An arginine projects from a helix of the target, a bacterial HEPN domain-containing protein, placing a positive charge beside three isoleucines. Facing it is a 66-residue minibinder that meets the target with two helices.

Target sequence: MIWQMGDEYAILESIKKLVISGKYRVRIHAIRHMIEEGFNETNTIEALTGNSKIIENYPDDYRCLILGNFHFAEATTSPLHTVCDYSMPDLIDIVTAYIPQKPWWITPTKRGKSS

Starting binder sequence: NFSREELLEMREKIEEALSILEDAADELDKKGGEMSSDEFEEKYAIMKEPYEGLMYMLKSVKAQLQ

In silico complex, binder last:
């Protein structure tokens, strides 16, 4: 358990370093959400590289769900979920990103039931 | 000004084009391990720009239908 938490910290720091360095690519499904939900790539990078955390990790698939926050304006923030693929050592895939909303998410960290 | 019938037809055609691009992107994702990251990104970028354009058009058409 402690090793797994240490692994997630290392994974998150690696993701942040690569994203800050511009070593990432944005997949189509993230683009769909950005346009439909009104956030952009800059917002996504802000959310990933700020005070973010891994809230779900799937190490067998080299994927994780990261919760972060971005600013619409100086005083207005929004949570953002980003699914990252970290299978490649020098590149992060941003597989999808979206603003967590009901009914799929009761809070940014708690899954809801779909209906 | 487009009629409601024309807007619905436009929406359908845009969705079809988006589906084609999504399928192409999914195929490229399956082959990603067989190419360098630079090659993958170059090919993905070719699809990305028209995909974004079509999504903005779709958003506009949907807004006109409301």
């Amino acid at each position: 358990m402690i090793w797994q938490m240490g692994d997630e910290y290392a994974i998150l720091e690696s993701i942040k370093k690569l994203v800050i360095s511009g070593k990432y690519r944005v997949r189509i499904h993230a683009i769909r959400h950005m346009i439909e939900e009104g956030f952009n790539e800059t917002n996504t990078i802000e959310a990933l590289t700020g005070n973010s955390k891994i809230i779900e990790n799937y190490p067998d698939d080299y994927r994780c769900l990261i919760l972060g926050n971005f600013h619409f304006a100086e005083a207005t923030t929004s949570p953002l979920h980003t699914v990252c693929d970290y299978s490649m050592p020098d590149l992060i895939d941003i597989v999808t990103a979206y603003i967590p909303q009901k009914p799929w998410w009761i809070t940014p960290t708690k899954r809801g039931k779909s209906s | 000004n487009f009629s409601r019938e024309e807007l619905l037809e436009m929406r359908e055609k845009i969705e079809e084009a988006l589906s084609i691009l999504e399928d192409a992107a999914d195929e490229l994702d399956k082959k990603g391990g067989e190419m360098s990251s630079d090659e993958f990104e170059e090919k993905y970028a070719i699809m990305k720009e028209p995909y974004e354009g079509l999504m903005y058009m779709l958003k506009s058409v949907k807004a006109q239908l409301q």

All structures and outcomes here come from computation, not experiment.

In the starting binder's first helix, Glu22 and Asp29 form salt bridges with target Arg32 and Arg27, respectively. Its second helix runs from Phe40, against target Arg25, to Tyr56 and Lys59, against target Ile35. Each variant is made from the best design so far and compared with it, and only improvements are carried forward.

Could Y56F cost the binder some of its grip on the target?

Prediction: No, the modelled grip stays about the same. Binder residue 56 rests against target Ile35 with or without its hydroxyl, suggesting that the ring is enough for this nonpolar contact. Tyr56 stays.

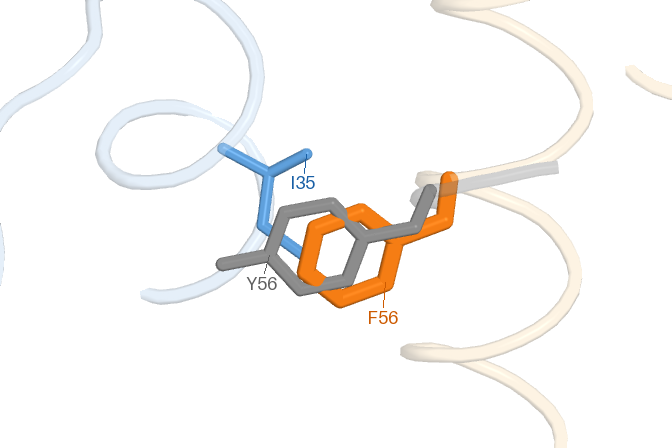
Y56F beside target Ile35, with the old side chain gray, the new one orange and the target residue blue. The close-ups each come from a single predicted structure, whose polar contacts are dashed; the text counts only contacts that most of the models share.

Does F40Y+E52D favour or disfavour binding?

Prediction: It strongly disfavours computed binding. Binder Phe40 and Glu52 originally lie against target Arg25 and Ile31, respectively. One gains a hydroxyl and the other shortens, but the variant cannot be placed reliably on the target, so the cause is unclear.

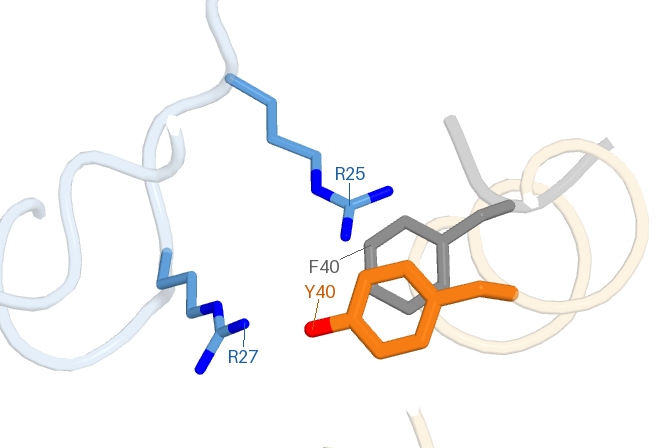
F40Y with target Arg25 and Arg27.

Is the E22D+E52Q variant predicted to be the better binder?

Prediction: No, it is predicted to be worse. Shortening binder Glu22 may strain its salt bridge to target Arg32, while Gln52 removes a charge beside target Ile31. With the bound arrangement uncertain, neither effect can be confirmed.

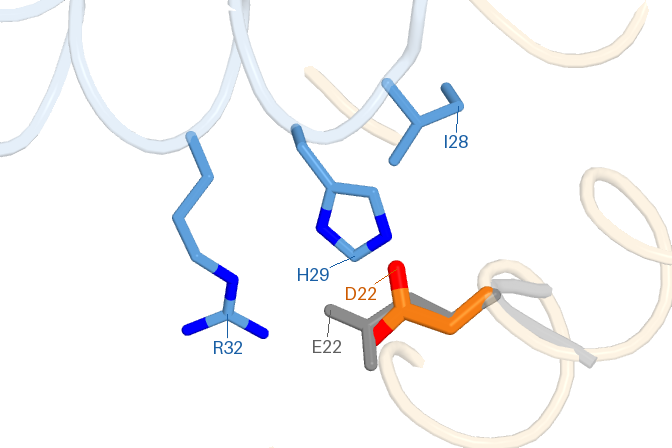
E22D with target Ile28, His29 and Arg32.

Is the binder worse after F40E+M55L than the best design so far?

Prediction: Yes, it is expected to bind far worse. The binder gives up the ring against target Arg25 and the flexible methionine spanning target Arg32, Ile35 and Glu36. Either loss could matter, and no dependable complex emerges to distinguish them.

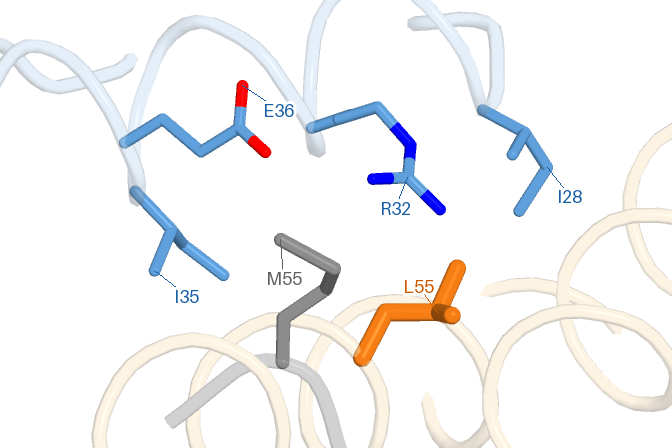
M55L laid onto the earlier design's pose, with target Ile28, Arg32, Ile35 and Glu36.

Could L18A+E52T loosen the binder's hold?

Prediction: No, the predicted hold tightens. Binder Leu18, in the first helix, only grazes target Arg32, and alanine makes no lasting contact. Thr52 keeps the contact with target Ile31, which a small, uncharged side chain may suit better than glutamate. Binder Lys48 also gains a hydrogen bond to the backbone of target Val26. The credit cannot be divided, and both substitutions are carried forward.

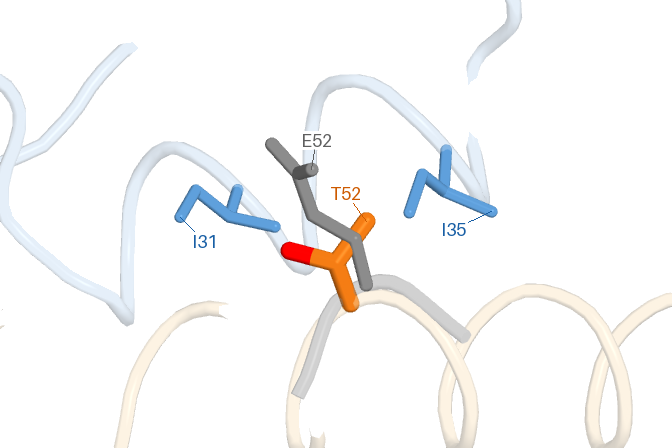
E52T with target Ile31 and Ile35.

Does K48Y+M55Q help or hinder binding?

Prediction: It hinders modelled binding. Beforehand, binder Lys48 reaches the backbone of target Val26 and lies along target Ile28 and Ile31, while Met55 covers target Arg32 and Ile35. A rigid ring and a polar amide may fit these places poorly, though the new contacts are uncertain.

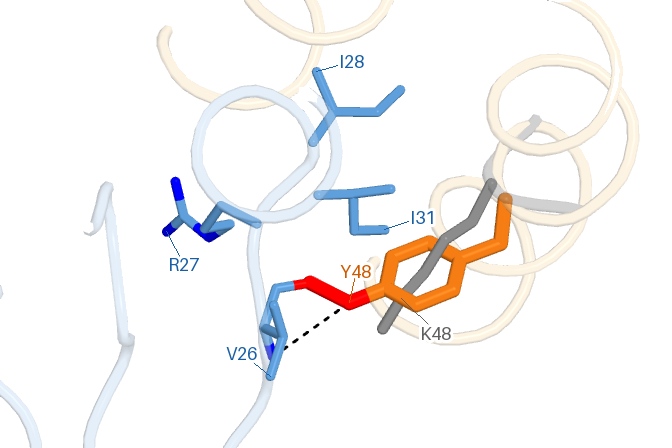
K48Y with target Val26, Arg27, Ile28 and Ile31.

Is E41Q+Y51I expected to make a better binder?

Prediction: No, it is expected to be far worse. Binder Glu41 only brushes target Arg25, whereas Tyr51 sits against target Ile28 and Arg32. Losing that broad ring seems the likelier cause, but it is not tested alone and the variant has no reliable placement.

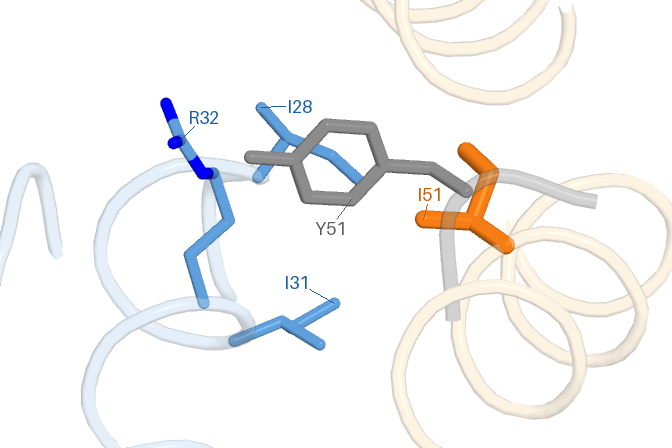
Y51I with target Ile28, Ile31 and Arg32.

Does E22K leave the binder worse than the best design so far?

Prediction: Yes, its computed binding is weaker. Binder Glu22 touches target Ile28 and His29 and pairs with Arg32; lysine keeps only the His29 contact. Binder Glu15 loses its own bridge to that arginine too, suggesting that a positive charge is poorly suited here.

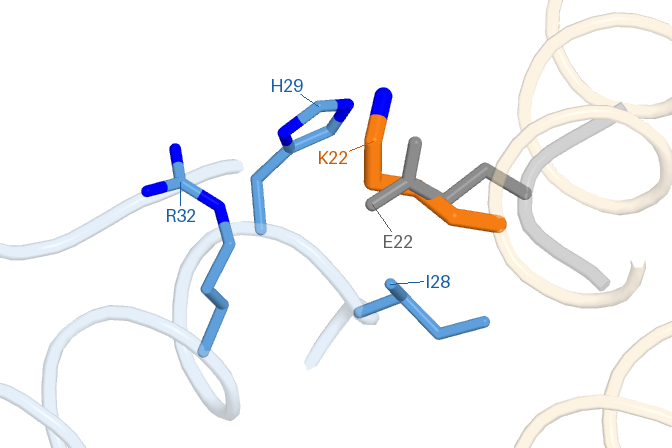
E22K with target Ile28, His29 and Arg32.

Could K62Y cost the binder some grip?

Prediction: Yes, the modelled grip loosens. Binder Lys62, late in the second helix, pairs with target Glu36 but sits near the like charge of target Arg32. Tyrosine finds no steady partner. Binder Glu15 and Met55 also lose contact with Arg32, so the cost may be indirect.

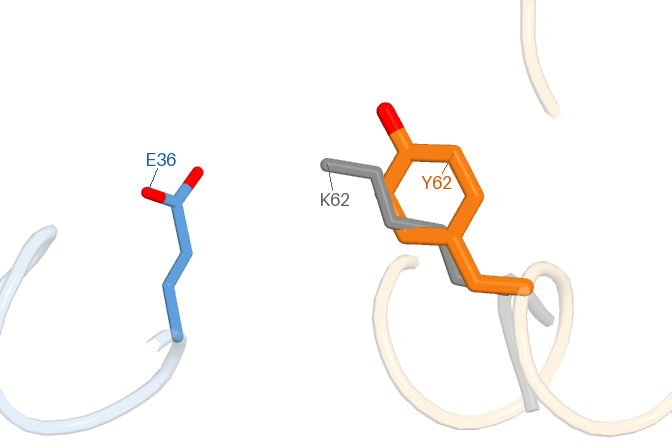
K62Y with target Glu36.

Is E41L favourable or unfavourable for binding?

Prediction: It strongly favours predicted binding and is carried forward. Where binder Glu41 hardly reaches target Arg25, leucine nestles against both Arg25 and Leu91. Binder Asp29 switches its salt bridge from target Arg27 to Arg25, Ser37 gains a hydrogen bond to target Asp90, and Asp38 pairs with target Lys23. A nonpolar side chain plausibly settles this end of the helix, letting its polar neighbours engage.

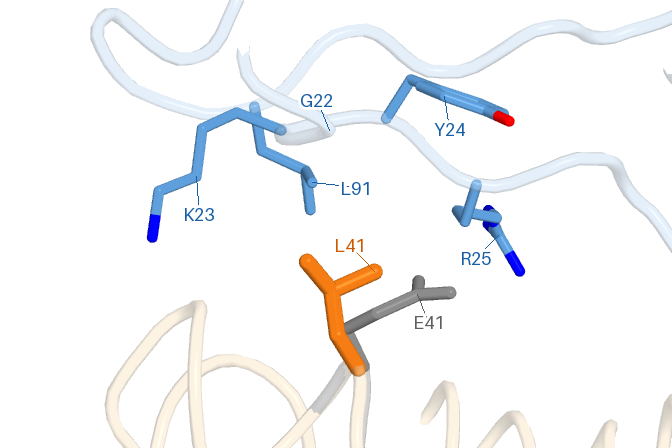
E41L with target Gly22, Lys23, Tyr24, Arg25 and Leu91, the earlier binder laid onto the variant's pose.

Is the S37E+F40L variant predicted to bind better?

Prediction: No, it is predicted to be far worse. Binder Glu37 touches target Met88 but replaces the hydrogen bond to target Asp90 with a probably repulsive pairing of acids. Leu40 still meets target Arg25 but, unlike phenylalanine, misses Leu91. Both changes may contribute.

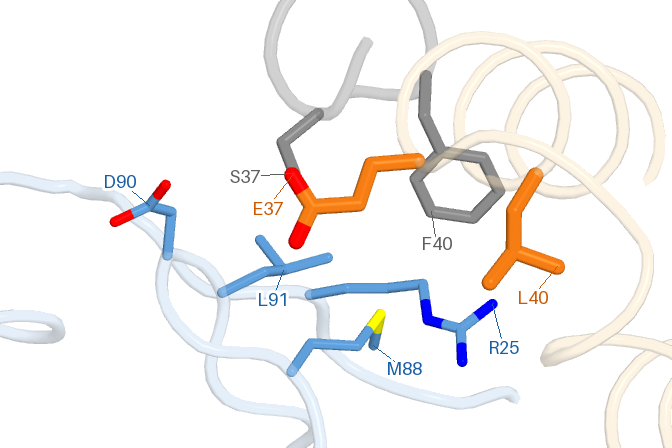
S37E+F40L with target Arg25, Met88, Asp90 and Leu91.

Is the K48L variant a poorer binder than the best design so far?

Prediction: Yes, it is computed to bind far worse. Binder Lys48 lays its carbon chain on target Ile31 and forms a salt bridge with target Glu41. Leucine touches target Ile28 instead, and the polar links of binder Asp29, Ser37 and Asp38 disappear. Nonpolar bulk alone apparently cannot replace lysine's reach and charged tip.

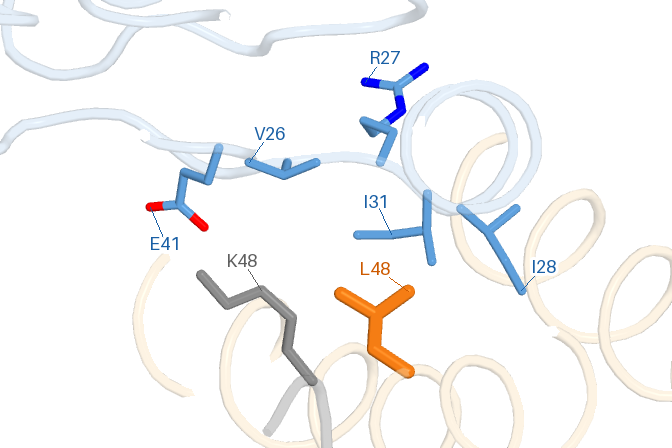
K48L with target Val26, Arg27, Ile28, Ile31 and Glu41.

Could A18M+K48R weaken the binder's grip?

Prediction: Yes, the expected grip loosens greatly. Binder Ala18 scarcely meets target Arg32, and methionine adds bulk there. Arg48 keeps the charge that pairs with target Glu41 but has a broader tip. Crowding at either position is possible, although no trustworthy complex is available to show it.

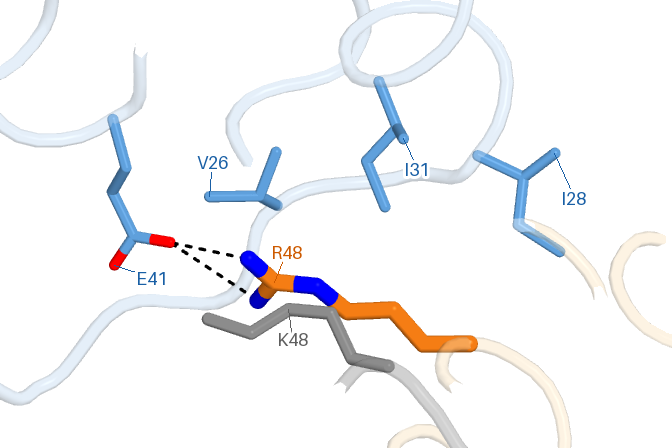
K48R with target Val26, Ile28, Ile31 and Glu41.

Does G32M+K62N work for or against binding?

Prediction: It favours modelled binding, and both substitutions are kept. In the first helix, binder Gly32 has no stable contact, whereas methionine reaches target Met88. Asn62 gives up the salt bridge to target Glu36. The new nonpolar contact may outweigh that loss, but neither substitution is tested alone.

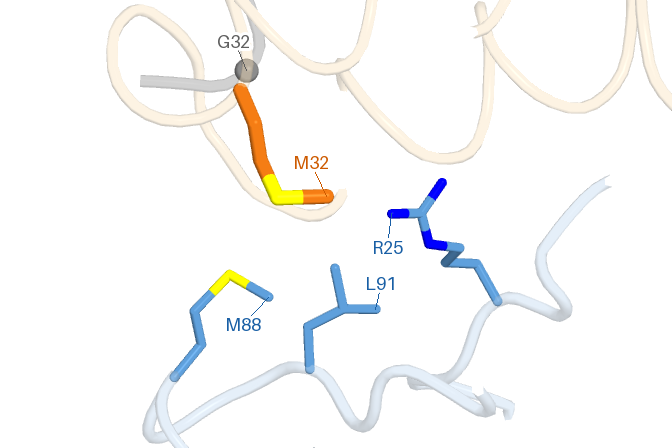
G32M with target Arg25, Met88 and Leu91.

Should E22T+S37W give the better binder?

Prediction: No, predicted binding is far worse. Binder Thr22 lacks glutamate's bridge to target Arg32 and only skims Ile28. Trp37 trades the hydrogen bond to target Asp90 for contact with target Leu91, which binder Phe40 and Leu41 both lose. The large ring may displace its neighbours, though its share of the cost is unknown.

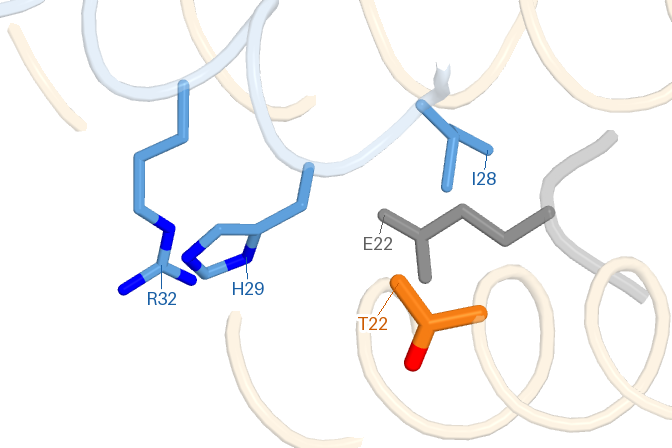
E22T with target Ile28, His29 and Arg32.

Does the binder fall behind the best design so far after F40H?

Prediction: Yes, it is modelled to bind far worse. Binder His40 stays against target Arg25 and adds a hydrogen bond to it, but loses target Leu91, as does binder Leu41. The links to target Asp90 and Lys23 also vanish. This patch seems to need phenylalanine's larger, nonpolar ring more than an extra hydrogen bond.

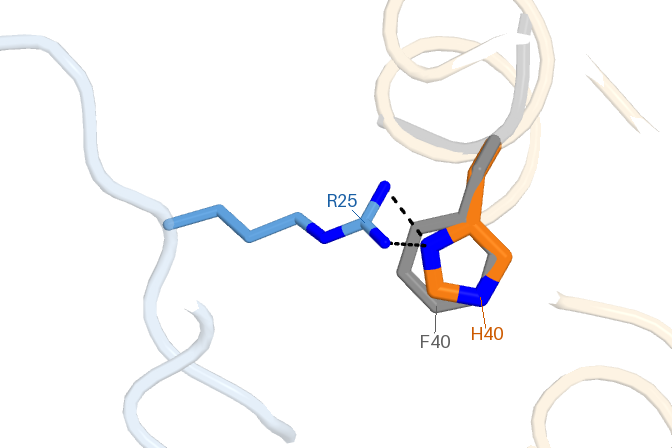
F40H with target Arg25, the earlier binder laid onto the variant's pose.

Could D29H+L58E cost the binder some of its hold?

Prediction: Yes, the computed hold weakens sharply. Binder His29 lacks the negative charge that pairs with target Arg25, while Glu58 puts an acid where leucine lightly touches target Arg32. The variant's position is too uncertain for contacts to explain the result.

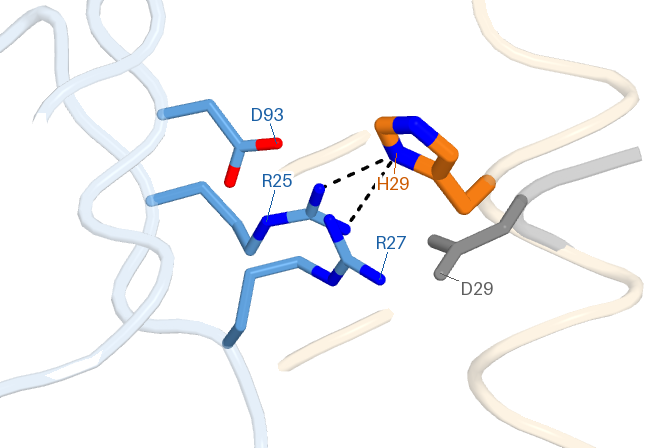
D29H with target Arg25, Arg27 and Asp93.

Does E22D+K48G favour or disfavour binding?

Prediction: It strongly disfavours predicted binding. Binder Asp22 keeps its charge but seems too short to bridge to target Arg32. Gly48 loses the bridge to target Glu41 and most of the contact with Ile31. Binder Tyr51 also loses its hydrogen bond to target Arg32. Either substitution could be responsible.

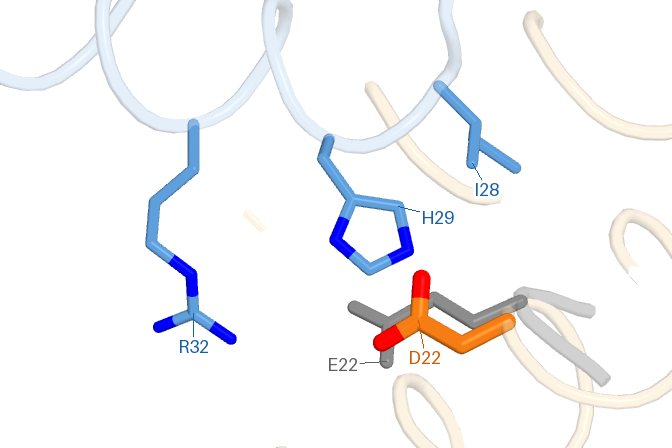
E22D with target Ile28, His29 and Arg32.

The best design overall carries L18A+G32M+E41L+E52T+K62N and is predicted to bind far better than the start.

Final binder sequence: NFSREELLEMREKIEEAASILEDAADELDKKMGEMSSDEFLEKYAIMKEPYTGLMYMLKSVNAQLQ

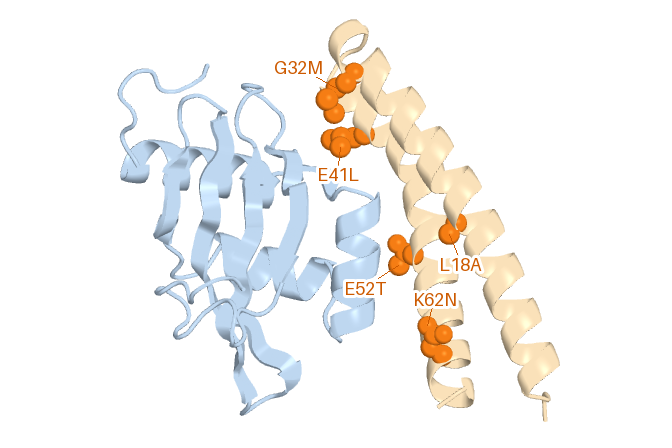
The whole final complex, with the target pale blue, the binder pale orange and side chains that differ from the start as orange spheres.

Along the target's helical face, the predictions favour a binder with glutamate at 22 to reach target Arg32 and lysine at 48 to span target Ile31 and Glu41. Binder Ala25, Tyr51, Thr52, Met55 and Tyr56 cover the isoleucines, with phenylalanine comparable at 56, while Tyr44 and Lys59 form hydrogen bonds to the target backbone.

Around target Arg25, Met88 and Leu91, they favour nonpolar side chains: binder Leu41 and Phe40 most clearly, and probably Met32. Beside these, binder Asp29, Ser37 and Asp38 supply polar partners for target Arg25, Asp90 and Lys23, respectively.

The predictions argue against a positive charge at binder position 22, histidine at 40, leucine at 48 and tyrosine at 62. Less certainly, since the evidence comes from paired substitutions, they also discourage shortening Glu22, enlarging Ser37 or removing the ring of Tyr51.